Client: My target is the small subunit of assimilatory nitrite reductase [NAD(P)H] from Pseudomonadota: MTNKHFACKVEDVPTDAAKIVTVSNMPIGVFKLNDGFHALLNICPHKGAALCEGPVCGTTKETDSTEFVYDRAGEIVRCAWHGWEFDIRSGEFLVDPKVKTRRFDVSVEGSDIYVHM

The starting design is a 63-residue minibinder: NVPIEELFEFMKENSHKISKKMHQMQQYYLFRKLLKEKYGGRLPSPEEIIELFKRFLDEVMAQ

This is the structural model for those sequences.
Amino acid sequence: MTNKHFACKVEDVPTDAAKIVTVSNMPIGVFKLNDGFHALLNICPHKGAALCEGPVCGTTKETDSTEFVYDRAGEIVRCAWHGWEFDIRSGEFLVDPKVKTRRFDVSVEGSDIYVHM
Amino acid sequence: NVPIEELFEFMKENSHKISKKMHQMQQYYLFRKLLKEKYGGRLPSPEEIIELFKRFLDEVMAQ
């Protein structure tokens, strides 16, 4: 079972950066993407850096040609310490999805954002 | 198959071909390309290549 916890206001979440909050003594990054709000534990599973405080970016798609295609702008967060890039929606390390930070379900009621844990 | 340490030393010697400014998936694709061009079918499993790349990130690209 999960419980709903107030995280922040919708207006507090920047474009292309996380709003960092503390909920139940856990550091959590709240992101606004084109499909809504997403929340990740602000602890990089690699070395424990503040993952969600890193830059938000896109990634490169592999194609069947020699061209690299930049895509998914705003959907990736890069850990500032060693540059590991994580999918904001899933919390997964792009290179090796078995490595991930905790993801929390998010709901919005009016202007209030809640995380579920 | 080529020993993992030989693969790592090759990538370390050729690290200048992979920019620290690239997005990490681009670095990974280029990492795989360079290994495939050098060693062809003598490469270990894809899982072992992923672990090698993670080591490369930490020891070579992060510096």

How does it sit?

Consultant: Mainly on its second and third helices. In helix 2, binder Gln24 hydrogen-bonds to a target strand at Gly83 and Glu85, while Gln26 and Tyr29 lie against target Phe68. Binder Met25, Tyr28 and, from helix 3, Phe53 gather around target Val95. All structures and binding effects here are computed rather than measured, reflecting how a structure prediction model judges the interface.

Client: What does the first trial, Gln24→Ser, do?

Consultant: Besides bonding to that strand, the glutamine rests on target Trp84. The variant scores level with the start, which remains the baseline, our best design so far. Its placement is too uncertain to show what serine does.

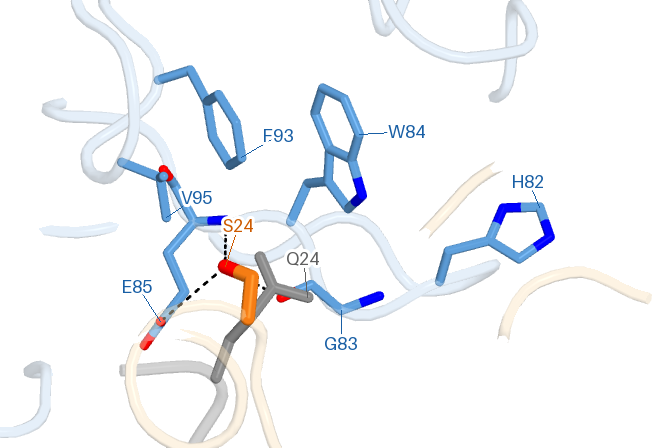
Gln24→Ser near target Gly83, Trp84 and Glu85, with the old side chain gray, the new one orange and target residues blue. Throughout, dashed lines are the polar contacts of just the one model drawn; the text follows the consensus of the predictions, so the two can differ.

Client: And Phe53→Val/Lys54→Asn?

Consultant: Phe53 touches target Val95; Lys54 lies on target Trp84 and Phe93 and forms a salt bridge with Asp96. Predicted affinity falls. No reliable pose emerges, but shorter side chains and the lost charge could both contribute.

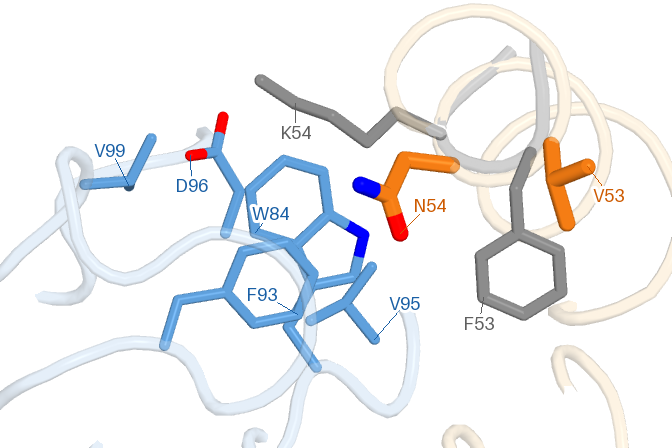
Phe53→Val/Lys54→Asn, overlaid on the earlier pose, near target Trp84, Val95 and Asp96.

Client: What about Tyr29→Leu/Asp58→Thr?

Consultant: Tyr29 covers target Thr60, Lys61, Glu62 and Phe68 and bonds to the Glu62 backbone. Asp58, in helix 3, hydrogen-bonds to target His46. The pair scores below the baseline. Either bond may be missed, though the modelled arrangement is uncertain.

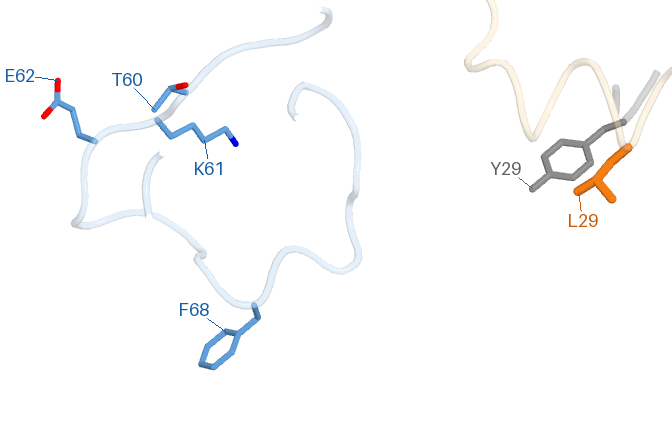
Tyr29→Leu beside target Thr60, Lys61, Glu62 and Phe68.

Client: And Tyr29→Ile alone, at that same patch?

Consultant: Predicted affinity is essentially unchanged, so the swap is not kept. Isoleucine still touches target Glu62 and Phe68, and binder Leu57 gains contact with target Trp84, perhaps offsetting the lost ring.

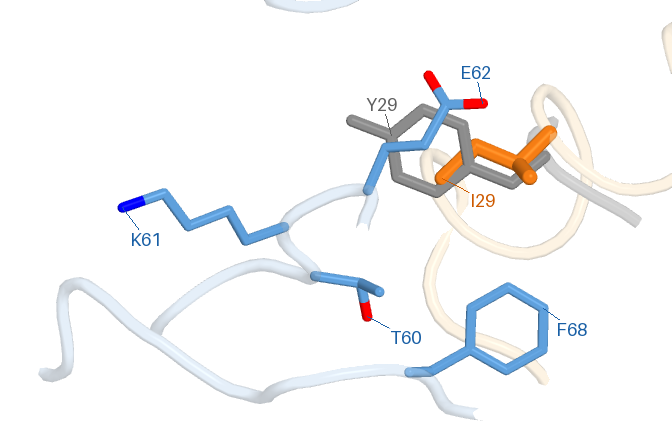
Tyr29→Ile beside target Glu62 and Phe68.

Client: How does Arg32→Tyr/Phe53→Leu fare?

Consultant: Arg32, in helix 2, forms a salt bridge with target Glu62, and Phe53 meets target Val95. This variant is predicted to bind more weakly, with no dependable pose. Tyrosine cannot replace the charge pairing, but either swap could be responsible.

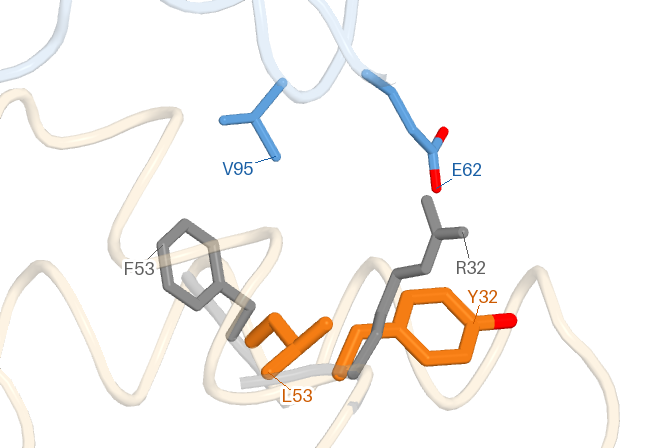
Arg32→Tyr/Phe53→Leu, overlaid on the earlier pose, with target Glu62 and Val95.

Client: And Gln24→Ala/Arg32→Tyr?

Consultant: Gln24 bonds to the target strand and Arg32 pairs with target Glu62. The design scores below the baseline. Its position is unresolved, though losing both polar side-chain interactions is a plausible cost.

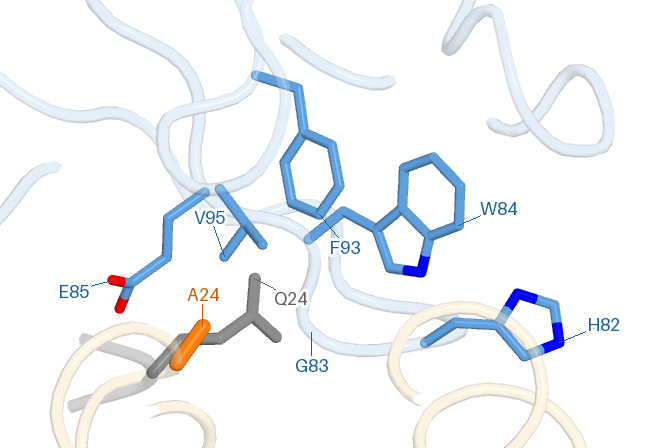
Gln24→Ala near target Gly83, Trp84 and Glu85.

Client: What happens with His23→Ala?

Consultant: His23, in the loop before helix 2, leans on target Cys57 and Tyr70. Predicted affinity rises sharply, and this becomes the baseline. Alanine touches target Thr59, binder Asp58 and Ala62 reach target His82, and Tyr29 leaves target Thr60. A smaller residue probably lets the binder settle differently.

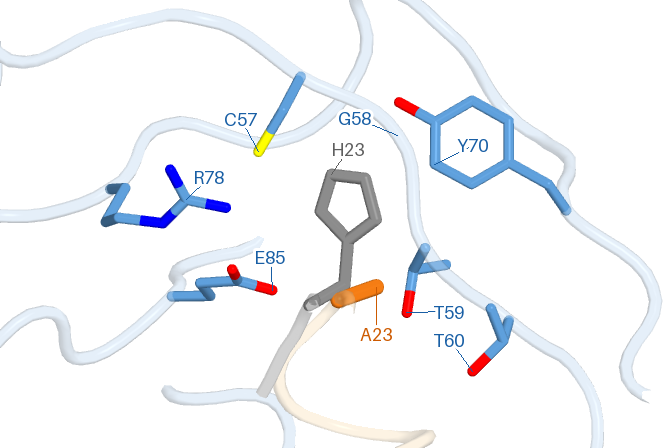
His23→Ala among target Cys57, Thr59 and Tyr70.

Client: With Ala23 in place, what does Phe53→Tyr do?

Consultant: It adds a hydroxyl to the ring on target Val95. The variant scores below the baseline. That contact survives, but binder Arg32 loses its bridge to target Glu62, so the cost may be indirect.

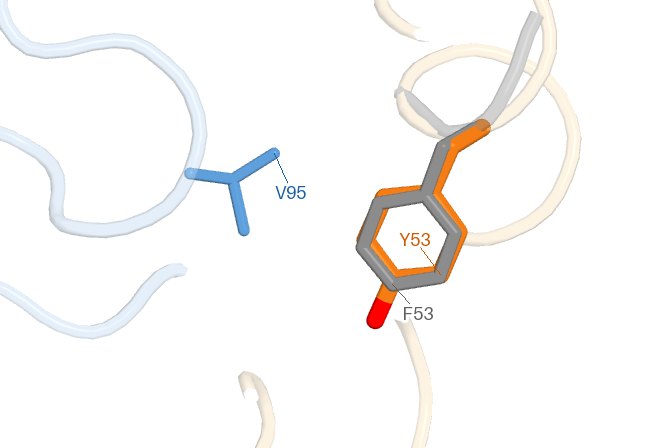
Phe53→Tyr next to target Val95.

Client: And Tyr29→Leu by itself?

Consultant: Tyr29 now rests on target Lys61, Glu62 and Phe68. Predicted affinity falls steeply. Leucine loses target Lys61, binder Leu30 leaves target Phe68, and the Arg32 bridge breaks, suggesting that the ring helps position helix 2 in this baseline.

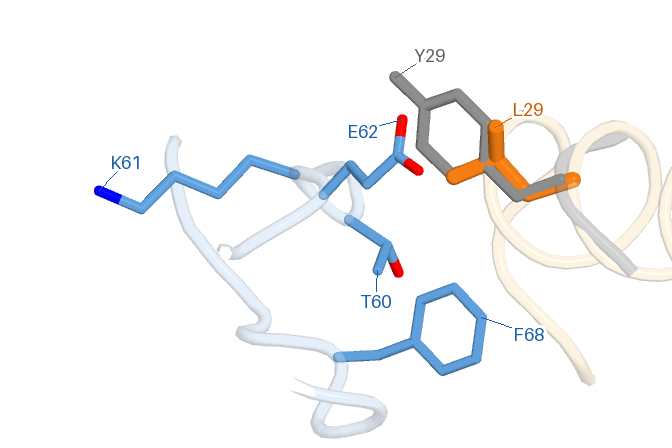
Tyr29→Leu with target Lys61, Glu62 and Phe68.

Client: What about Gln26→Ile?

Consultant: Gln26 lies against target Thr60 and Phe68. The variant is predicted to bind far more weakly and cannot be placed with confidence. A branched, nonpolar side chain may fit poorly where flexible glutamine sits.

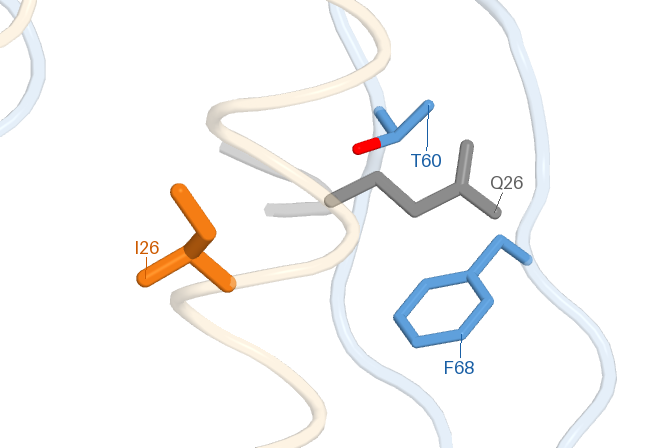
Gln26→Ile, overlaid on the earlier pose, with target Thr60 and Phe68.

Client: How does Ala23→Asp do?

Consultant: Alanine touches only target Thr59. The swap scores far below the baseline. Aspartate hydrogen-bonds to target Thr60 but brings its negative charge near target Glu85, and binder Gln24 loses its backbone bond to that glutamate. Repulsion likely outweighs the new bonds.

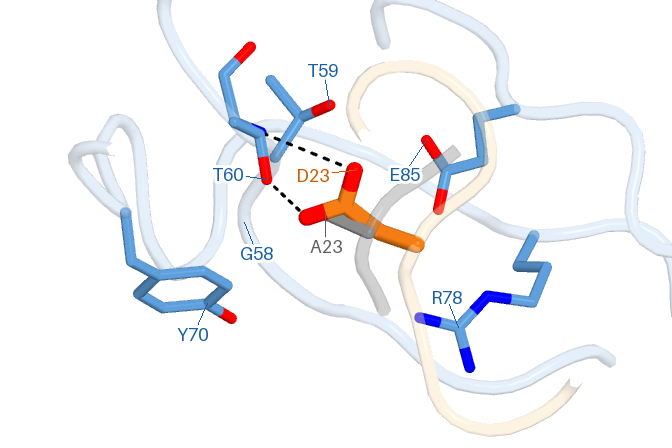
Ala23→Asp near target Thr59, Thr60 and Glu85.

Client: And the opposite charge at that Thr59 contact, Ala23→Lys?

Consultant: Predicted affinity again falls sharply. Lysine reaches target Tyr70, as histidine does, while binder Leu30 and Asp58 lose target Phe68 and His82 respectively. Taken together, the variants suggest this spot suits something small and neutral.

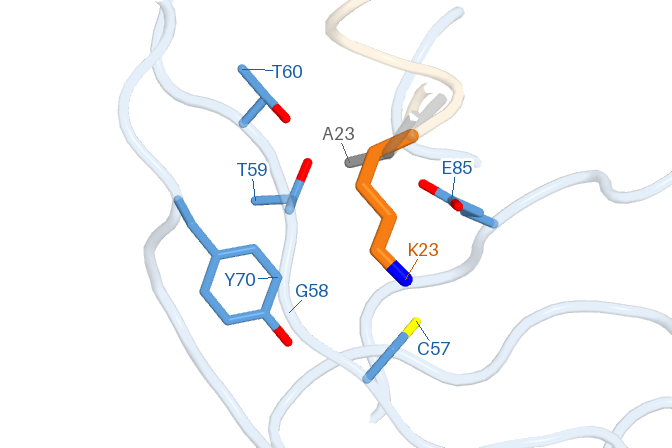
Ala23→Lys near target Thr59 and Tyr70.

Client: What does Tyr29→Leu/Leu30→Met give?

Consultant: Both original residues touch target Phe68, with Tyr29 also on Lys61 and Glu62. The pair scores far below the baseline. Leu29 keeps only Phe68, Met30 finds no lasting partner, and the Arg32 bridge goes. Helix 2 seems to loosen its hold.

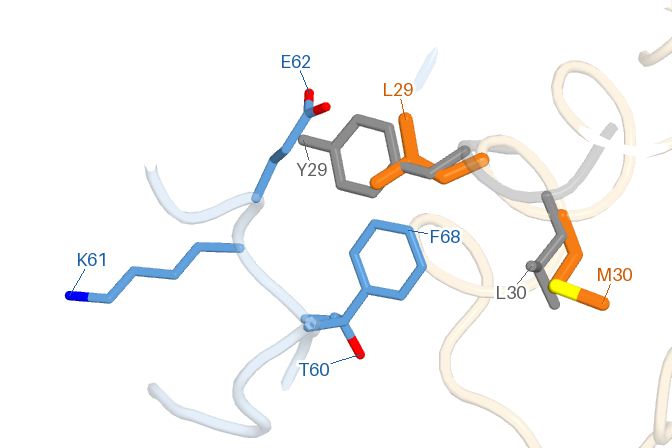
Tyr29→Leu/Leu30→Met beside target Glu62 and Phe68.

Client: And Gln26→Glu/Tyr29→Ile?

Consultant: Gln26 meets target Thr60 and Phe68, beside Tyr29's patch. The design is predicted to bind much more weakly. Glutamate keeps glutamine's contacts and isoleucine loses only target Lys61, which hardly explains the drop. Added negative charge on a surface bearing target Glu62 might contribute.

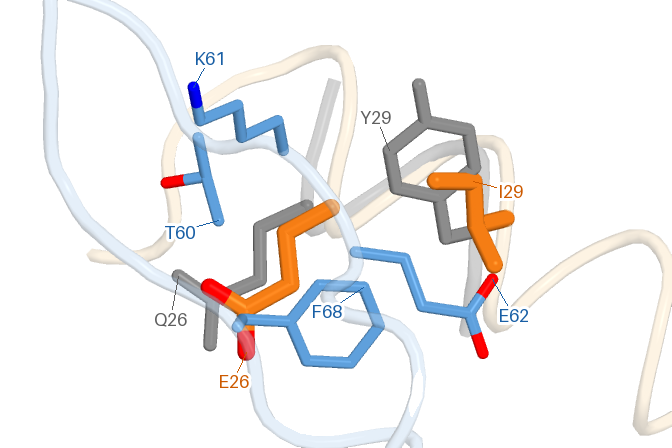
Gln26→Glu/Tyr29→Ile with target Thr60, Lys61, Glu62 and Phe68.

Client: What about Gln24→Ser/Tyr29→Leu?

Consultant: Gln24 bonds to target Gly83 and Glu85; Tyr29 covers target Lys61, Glu62 and Phe68. The pair scores above the baseline and replaces it. Ser24 keeps the strand bonds, adds a backbone-to-backbone bond with Gly83 and a bond to the Glu85 side chain, and touches target Phe93. Binder Met25 also bonds to Glu85 through its backbone, and Leu29 covers tyrosine's patch plus target Thr60. Some contacts go, including binder Lys54 on target Trp84.

Earlier, serine alone is neutral and leucine alone costly. Shortening both may let helix 2 approach the target evenly, although serine's solo trial lacks Ala23.

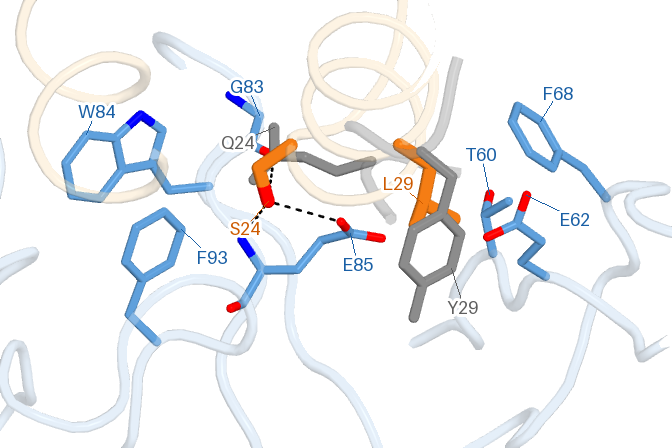
Gln24→Ser/Tyr29→Leu with target Thr60, Phe68, Gly83 and Glu85.

Client: From there, how does Phe53→Tyr/Met61→Leu fare?

Consultant: Phe53 sits on target Val95, while Met61, further along helix 3, has no stable target contact. Predicted affinity rises, and both swaps carry forward. Tyr53 stays on Val95, joined by binder Ile50, and Lys54 regains target Trp84. Leu61 has no lasting contact either. Helix 3 may sit better, but neither swap can take the credit, especially as tyrosine alone scores below an earlier baseline.

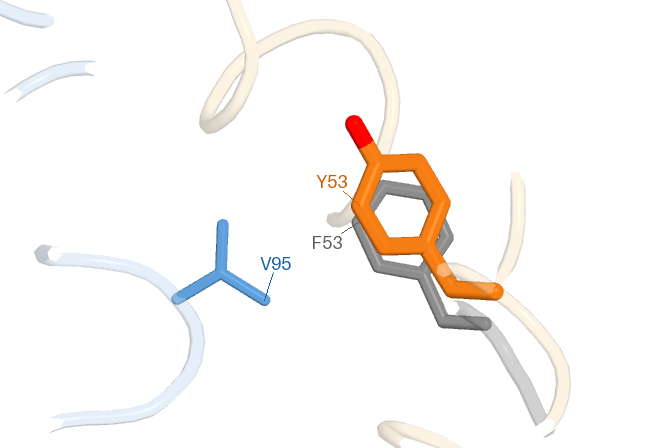
Phe53→Tyr against target Val95.

Client: And Leu57→Lys?

Consultant: Leu57, in helix 3, rests on target Trp84. This variant is predicted to bind far more weakly. Lysine still touches the tryptophan and bonds to the backbone of target His82, while binder Ile50 leaves target Val95. Partly burying a charge probably costs more than the bond repays.

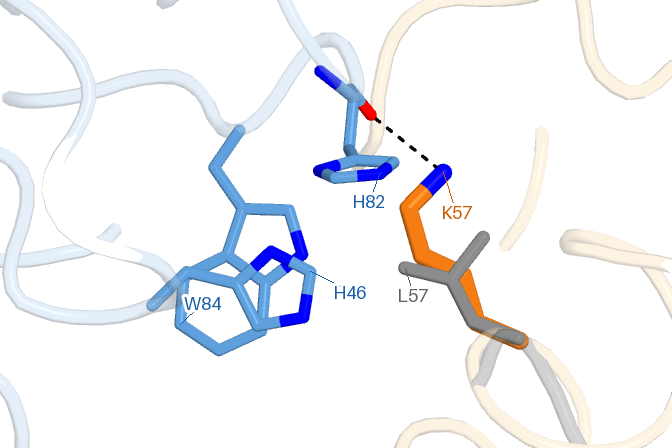
Leu57→Lys among target His46, His82 and Trp84.

Client: What does Leu29→Lys/Tyr53→Phe do?

Consultant: Leu29 spans target Thr60, Lys61, Glu62 and Phe68, and Tyr53 touches target Val95. Predicted affinity falls a long way. Phe53 keeps Val95, but Lys29 turns to hydrogen-bond with target Thr63 and the backbone of Ser65 and Glu67. Binder Ser24 and Lys54 both lose target Trp84. Lysine may pull the binder out of position, though the swaps are not separated.

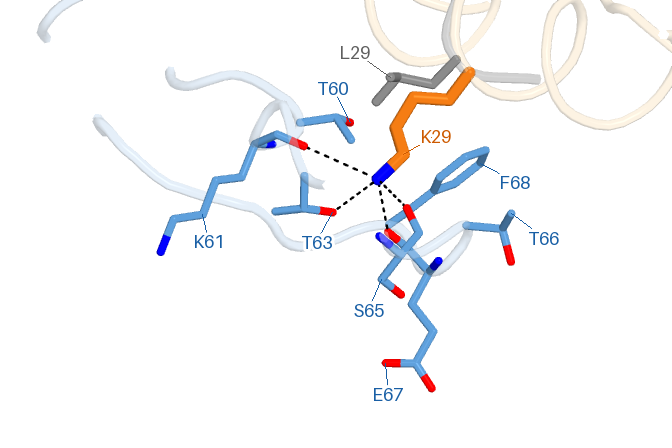
Leu29→Lys near target Thr63, Ser65, Glu67 and Phe68.

Client: Which design comes out best overall?

Consultant: The one carrying His23→Ala/Gln24→Ser/Tyr29→Leu/Phe53→Tyr/Met61→Leu. It scores far above the start, with a confidently predicted interface. Its sequence is: NVPIEELFEFMKENSHKISKKMASMQQYLLFRKLLKEKYGGRLPSPEEIIELYKRFLDEVLAQ

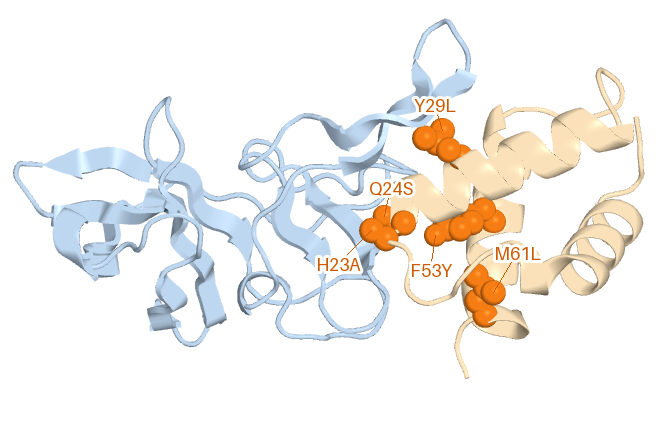
The final complex, with the target pale blue, the binder pale orange and side chains that differ from the start as orange spheres.

Client: So what does this target want from a binder?

Consultant: The predictions favor a close approach to the target strand from Gly83 to Glu85, with a small, neutral residue at binder position 23 and hydrogen bonds from Ser24 and the Met25 backbone. Ser24 is favored together with Leu29, which covers the patch around target Phe68. Binder Met25, Tyr28, Ile50 and an aromatic ring at 53 supply nonpolar surface around target Val95, and Leu57 does so for target Trp84. The best design also retains Gln26, the Asp58 bond to target His46, and salt bridges from Arg32 and Lys54 to target Glu62 and Asp96, though those charged positions change only in paired swaps.

The predictions disfavor bulk or charge at binder position 23, isoleucine at 26, lysine at 57 and possibly at 29. Extra hydrogen bonds do not appear to rescue a misplaced charge, and a swap that scores poorly alone can still belong in a favorable combination.